Q: What chemical problem does this site on truncated RcsB, from Enterobacteriaceae, pose for a nanobody?

A: It mixes hydrophobic side chains, which need cover from water, with acidic and polar groups, which need partners if buried. All structures and outcomes here are computed: a prediction, rather than an experiment, settles each verdict.

Q: Here are the sequences, each numbered sequentially, with no antibody numbering scheme.

Target: MNNMNVIIADDHPIVLFGIRKSLEQIEWVNVVGEFEDSTALINNLPKLDAHVLITDLSMPGDKYGDGITLIKYIKRHFPSLSIIVLTEPPRKSWRLNSLRKR

Starting nanobody: EVQLVESGGGLVQAGGSLRLSCAASGFTSSLSVMTWYRQAPGKEREWVAAILSSGSTFYADSVKGRFTISRDNSKNTVYLQMNSLKPEDTAVYYCNVVRFYRGSPIDDYWGQGTQVTVSS

Co-folded model of the target and the binder:
Amino acid sequence: MNNMNVIIADDHPIVLFGIRKSLEQIEWVNVVGEFEDSTALINNLPKLDAHVLITDLSMPGDKYGDGITLIKYIKRHFPSLSIIVLTEPPRKSWRLNSLRKR
Amino acid sequence: EVQLVESGGGLVQAGGSLRLSCAASGFTSSLSVMTWYRQAPGKEREWVAAILSSGSTFYADSVKGRFTISRDNSKNTVYLQMNSLKPEDTAVYYCNVVRFYRGSPIDDYWGQGTQVTVSS
Repeated sequence: MNNMNVIIADDHPIVLFGIRKSLEQIEWVNVVGEFEDSTALINNLPKLDAHVLITDLSMPGDKYGDGITLIKYIKRHFPSLSIIVLTEPPRKSWRLNSLRKR
Repeated sequence: EVQLVESGGGLVQAGGSLRLSCAASGFTSSLSVMTWYRQAPGKEREWVAAILSSGSTFYADSVKGRFTISRDNSKNTVYLQMNSLKPEDTAVYYCNVVRFYRGSPIDDYWGQGTQVTVSS
């Protein structure tokens, strides 16, 4: 499989939309799931052929929580899944350069 | 200011090897995705390989098994080891970095490129 299968997770739908729109410009990346809470995320992970999780640290989820505790749980139970944690942008200005479809 | 500098390109015979480097300067935070692209004359730029800060790697089918991407996070440097080179690998190779922020993935940085020429 030559494409990177990505799951995105954040409890704010506008953030999920923005990330998905940006990732759609990258032809070698597939968004295979989007989740707003950690329970839905964890329950669906075994059903998805995902390589990467892009996630915020803070989101709801009764069973699995969030933050570092959630990350440690995912690493233990899904050790081949790479995790990228969303960060706040720098306070200085920033720009989107094109990762346009080729 | 962020700069990416590619190096290690050159002329090599088919079947040969080259190692490209991309050094990132102007910031010291970890990079989320470092990527190699290439563009041959008259063709669209195409993706070659990617590496995450975790060390996970991804390859285009055309280079899988021949190219190896690696990184040194302490130096903010990515490498591309290119083995079993073919004339169709002839291109300008570009380093690219993307960081992910809430709202949009914004820090999309490109280098000037390094020429790789593979003669038959």

How do they meet?

A: The nanobody's framework and CDR2 surround target Trp28, CDR2 also reaches target Met4, His51 and Ser82, and CDR3 pairs its backbone with target Thr87. This design is the first reference, meaning the best so far, on which each variant is built and against which it is judged.

Q: What does Phe100Tyr in CDR3 do?

A: Computed binding goes down sharply. Phe100 nestles against target Leu23, Ile54 and Ile84, whereas the tyrosine variant has no reliable placement. The added hydroxyl probably finds neither room nor a partner in this greasy patch.

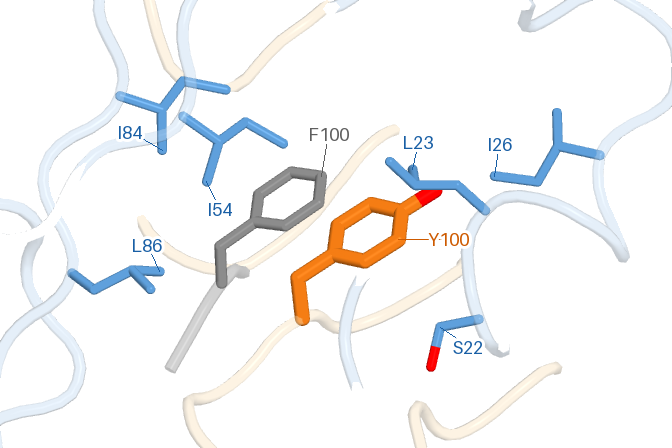
Phe100Tyr near target Leu23, Ile54 and Ile84, with the old side chain gray, the new one orange and target residues blue. The close-ups each come from a single predicted structure, whose polar contacts are dashed; the text follows the consensus of the predictions, so the two can differ.

Q: And Tyr101Thr with Arg102Ser, both in CDR3?

A: Predicted binding holds level. Thr101 keeps target Glu88 and Pro89, trading Pro90 for Thr87. Ser102 gives up arginine's salt bridges to target Asp10 and Asp56, its hydrogen bond to His12 and its packing, but retains the backbone bond to Thr87. That main-chain pairing may matter more than the charge.

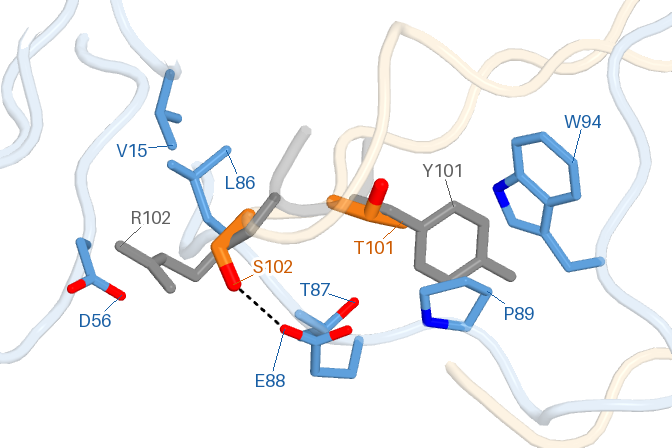
Tyr101Thr and Arg102Ser near target Asp56, Thr87, Glu88 and Pro89.

Q: How does Thr35Leu in CDR1 fare with Phe100Met?

A: The pair is strongly disfavored by the calculation, and no dependable complex emerges. Thr35 only grazes target Trp28, while Phe100 covers the hydrophobic patch. Flexible methionine may replace a flat ring poorly, or leucine may crowd the interface; the effects cannot be separated.

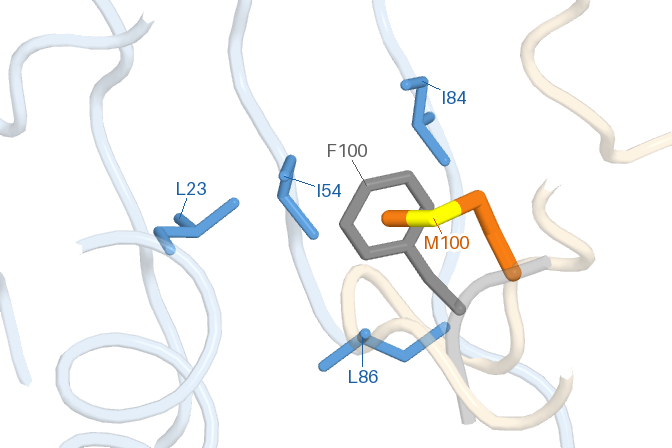
Phe100Met, laid onto the reference pose, near target Leu23, Ile54, Ile84 and Leu86.

Q: What about Tyr59Phe in CDR2?

A: The calculation is indifferent. Either ring barely reaches target Asn2, so the hydroxyl seems dispensable. Binder Thr35 settles against target Trp28, without evident benefit.

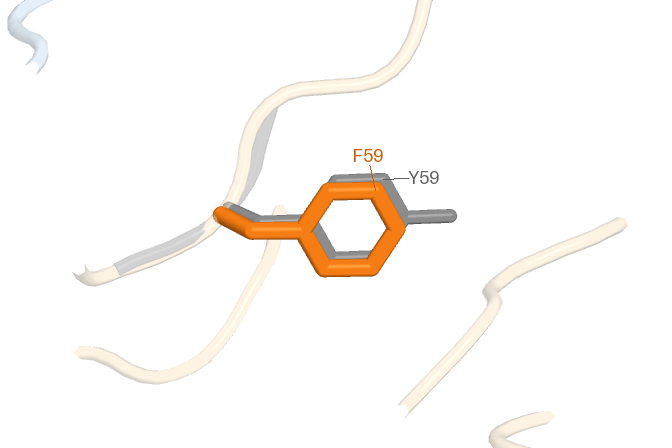
Tyr59Phe, with no target residue close enough to be drawn.

Q: What comes of Val98Met, Arg102Trp and Pro105Ser together in CDR3?

A: They perform much like the reference in silico. Met98 reaches target Trp28, where valine had no steady contact. Trp102 replaces the salt bridges to target Asp10 and Asp56 with hydrogen bonds and keeps the backbone pairing, while Ser105, like proline, only skims target Ser22. Gains and losses could be cancelling, so the reference stays.

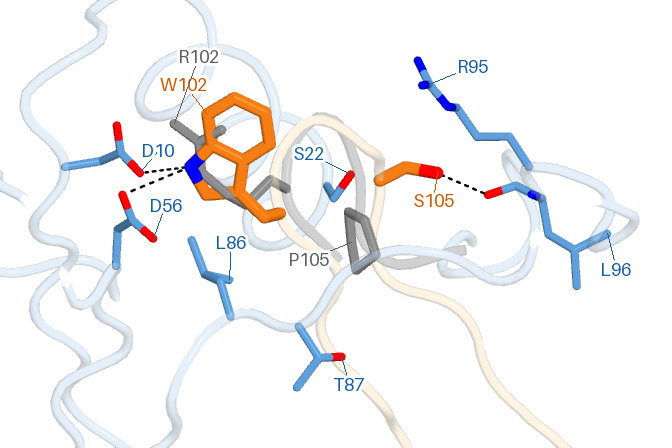
Arg102Trp and Pro105Ser near target Asp10, Ser22, Asp56 and Thr87.

Q: And Ser54Asn in CDR2?

A: It is predicted to bind more tightly and becomes the reference. Serine hydrogen-bonds to target Ser82, whereas asparagine rests against it. The longer polar side chain may fit this edge better, though the contacts do not really explain the gain.

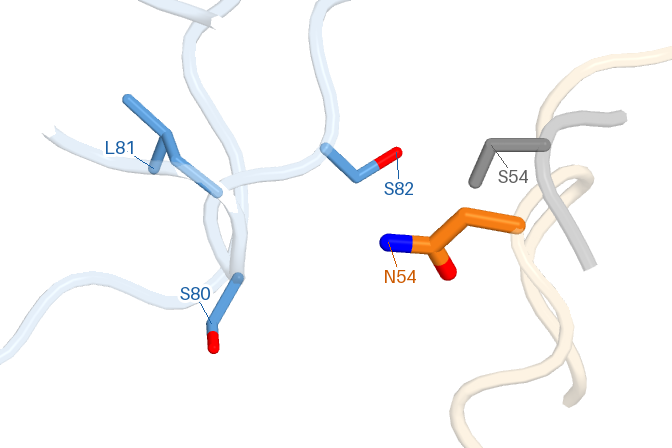
Ser54Asn near target Ser80, Leu81 and Ser82.

Q: Does Ile106Leu in CDR3 matter?

A: Computed binding hardly moves, so isoleucine stays. Ile106 lies against Ser22 and Leu23 on a target helix, and leucine keeps only Ser22. This contact appears to tolerate a shift in branching.

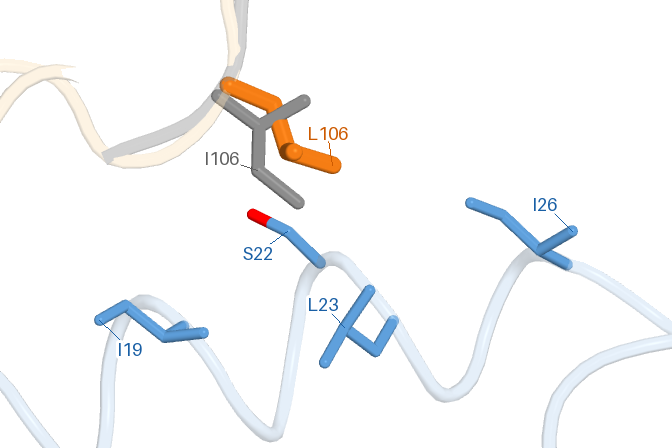
Ile106Leu near target Ile19, Ser22, Leu23 and Ile26.

Q: What happens with Val33Gln in CDR1?

A: The variant is far less likely to bind, by the model, and its position on the target becomes uncertain. Valine lightly touches target Trp28 and Ile84. Glutamine plausibly pushes a polar amide into nonpolar surroundings that cannot repay the loss of its water.

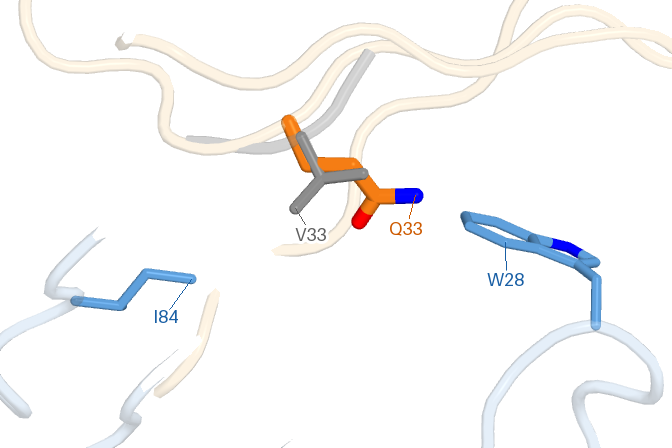
Val33Gln near target Trp28 and Ile84.

Q: And Phe58Tyr in CDR2?

A: It underperforms by a wide margin in silico. Phe58 leans on target Met4 and His51, but tyrosine yields no trustworthy pose. The ring's tip may have no space for a hydroxyl.

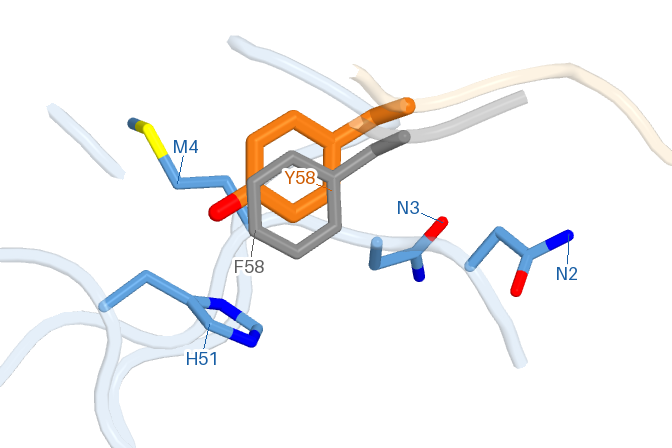
Phe58Tyr near target Asn2, Asn3, Met4 and His51.

Q: How about Leu52Phe in CDR2 with Ser104Leu in CDR3?

A: Computed binding drops steeply, leaving no convincing arrangement. Leu52 fits against target Met4 and Val52, while Ser104 just brushes target Pro89. Phenylalanine could overfill leucine's space, but neither change is tested alone.

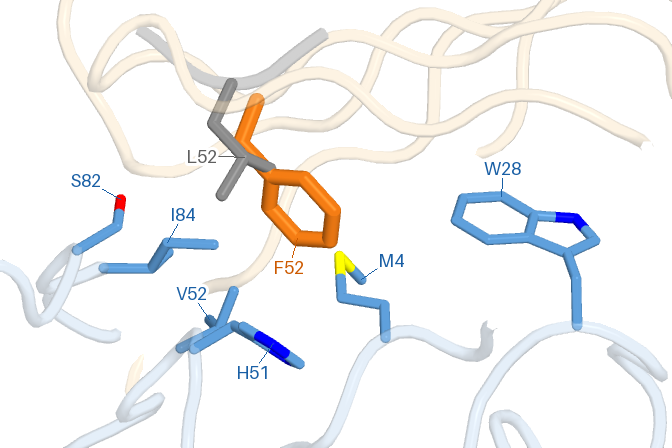
Leu52Phe, laid onto the reference pose, near target Met4, Trp28, Val52 and Ile84.

Q: What does Val98Met do by itself?

A: It is favored by the calculation and is carried forward. Methionine spans a gap that valine leaves, laying its long nonpolar side chain on target Trp28; binder Tyr101 also picks up target Thr87. The earlier three-change variant may have masked this benefit, although it also lacked Asn54.

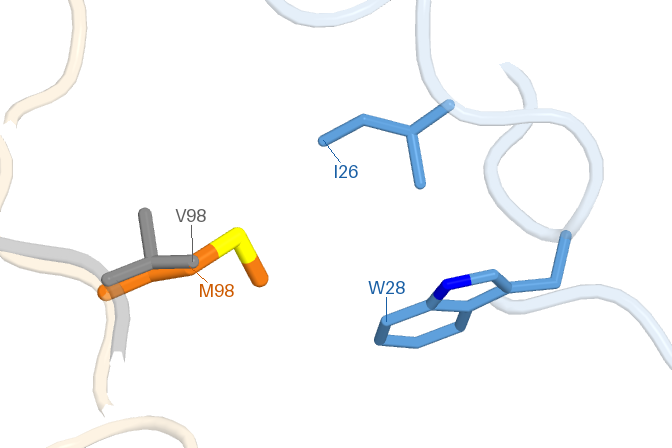
Val98Met near target Ile26 and Trp28.

Q: And Ser32Arg in CDR1 combined with Phe58Tyr?

A: This is predicted to bind much more weakly, with no settled pose. In the reference, Ser32 sits against target Ile84, and Phe58 against target Asn3, Met4 and His51. Tyr58 alone was already heavily disfavored, so little can be concluded about arginine.

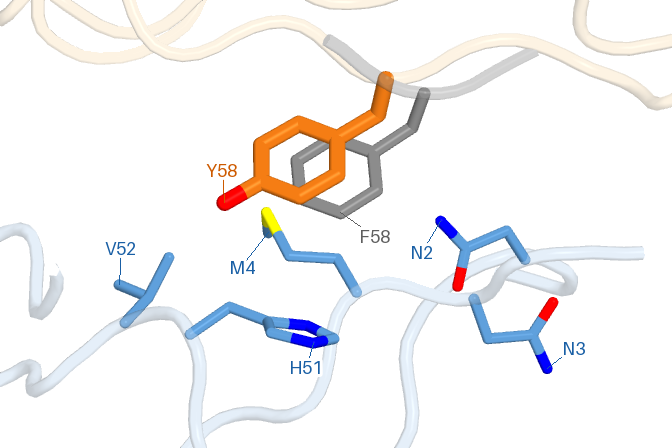
Phe58Tyr near target Asn3, Met4, His51 and Val52.

Q: What follows from Val33Ile with Ser56Arg in CDR2?

A: Computed binding goes up, and both changes enter the reference. Ile33 makes firm contact with target Met4 and Ile84, where valine only grazed Trp28 and Ile84. Ser56 has no steady partner by now, whereas arginine lies along target His51 and hydrogen-bonds to it. Binder Tyr101 loses its packing on target Thr87. Either change could supply the gain, but the contrast with glutamine suggests position 33 prefers hydrocarbon.

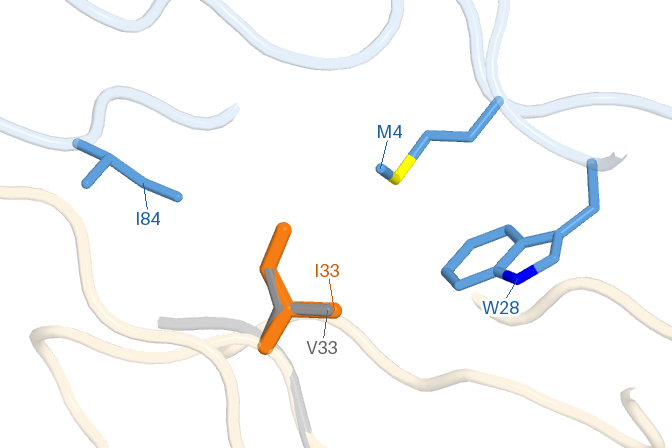
Val33Ile near target Met4, Trp28 and Ile84.

Q: How do Ser29Phe, Ser53Pro and Asp108Gln fare, one in each CDR?

A: The trio outperforms the reference in silico and replaces it. Position 29 has no steady contact before or after, position 53 still just skims target Ser82, and Gln108 gains a faint touch on target Ile26. Elsewhere, binder Leu52 meets target His51, Asn54 hydrogen-bonds to the backbone of target Ser80, and the Ile106 backbone bonds to target Ser22. The effect may be indirect, through loop shape, and no single change can be credited.

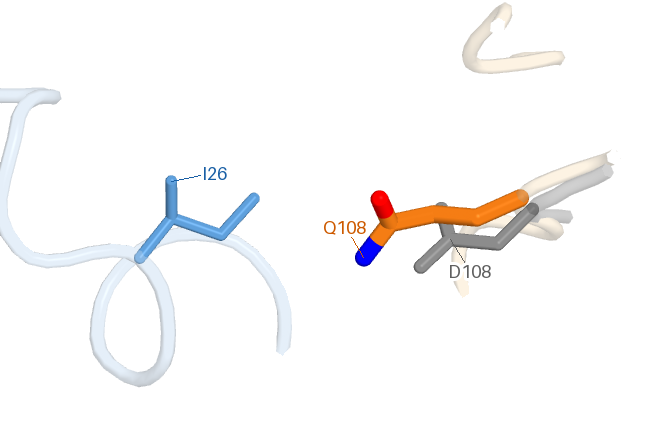
Asp108Gln near target Ile26.

Q: And Gln108Ser?

A: Predicted binding is essentially unchanged, and glutamine remains. Serine loses the faint contact with target Ile26, which suggests that it contributes little.

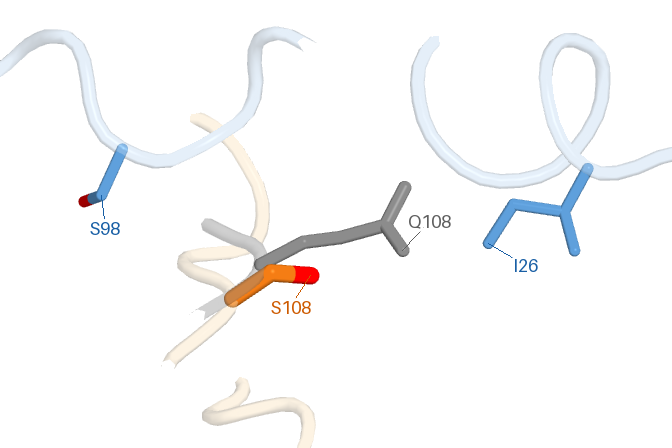
Gln108Ser near target Ile26 and Ser98.

Q: What about Leu31Thr in CDR1 with Pro105Gly and Ile106Leu?

A: The calculation finds little difference, and none is kept. Position 31 still barely meets target Ile84, and position 105 shifts its light touch from target Ser22 to Ile19. Leu106 stays against Ser22 but loses the backbone hydrogen bond to it and the contact with target Leu23. These margins seem forgiving.

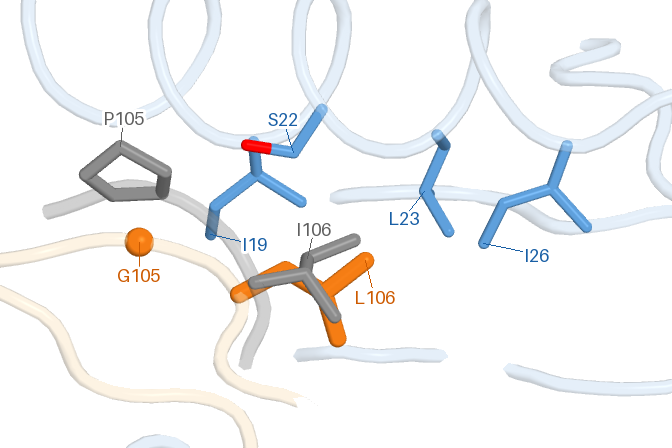
Pro105Gly and Ile106Leu near target Ile19, Ser22, Leu23 and Ile26.

Q: Which design comes out best overall?

A: The one combining Ser29Phe, Val33Ile, Ser53Pro, Ser54Asn, Ser56Arg, Val98Met and Asp108Gln. It is predicted to bind far more tightly than the start, with a confidently modelled interface.

Final nanobody: EVQLVESGGGLVQAGGSLRLSCAASGFTFSLSIMTWYRQAPGKEREWVAAILPNGRTFYADSVKGRFTISRDNSKNTVYLQMNSLKPEDTAVYYCNVMRFYRGSPIDQYWGQGTQVTVSS

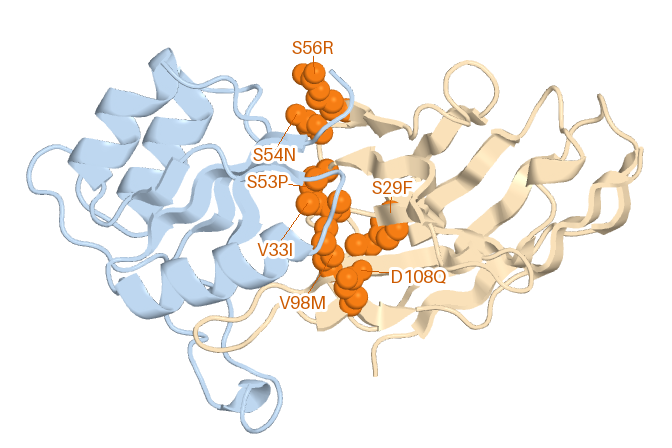
The whole final complex, with the target pale blue, the binder pale orange and side chains that differ from the start as orange spheres.

Q: What does this target want from a binder?

A: The predictions favor closely fitted nonpolar side chains at the center. Binder Phe100 covers target Ile54 and Ile84, Phe58 meets target Met4 and His51, and Leu52 meets target Val52, with Ile33 against target Met4 and Ile84. Target Trp28 is held by binder Tyr37, Trp47 and Ala50, and the long reach of Met98 is favored there.

Polar groups suit the rim: binder Asn54 beside target Ser80 and Ser82, and Arg56, favored together with Ile33, beside target His51. CDR3 pairs its backbone with target Thr87 while accepting different side chains at 101 and 102, even without the salt bridges. Binder positions 59, 105, 106 and 108 also appear tolerant.

The predictions argue against a hydroxyl on Phe58 or Phe100 and against glutamine at 33. Methionine at 100 and phenylalanine at 52 also warrant caution, though each is disfavored only alongside another change.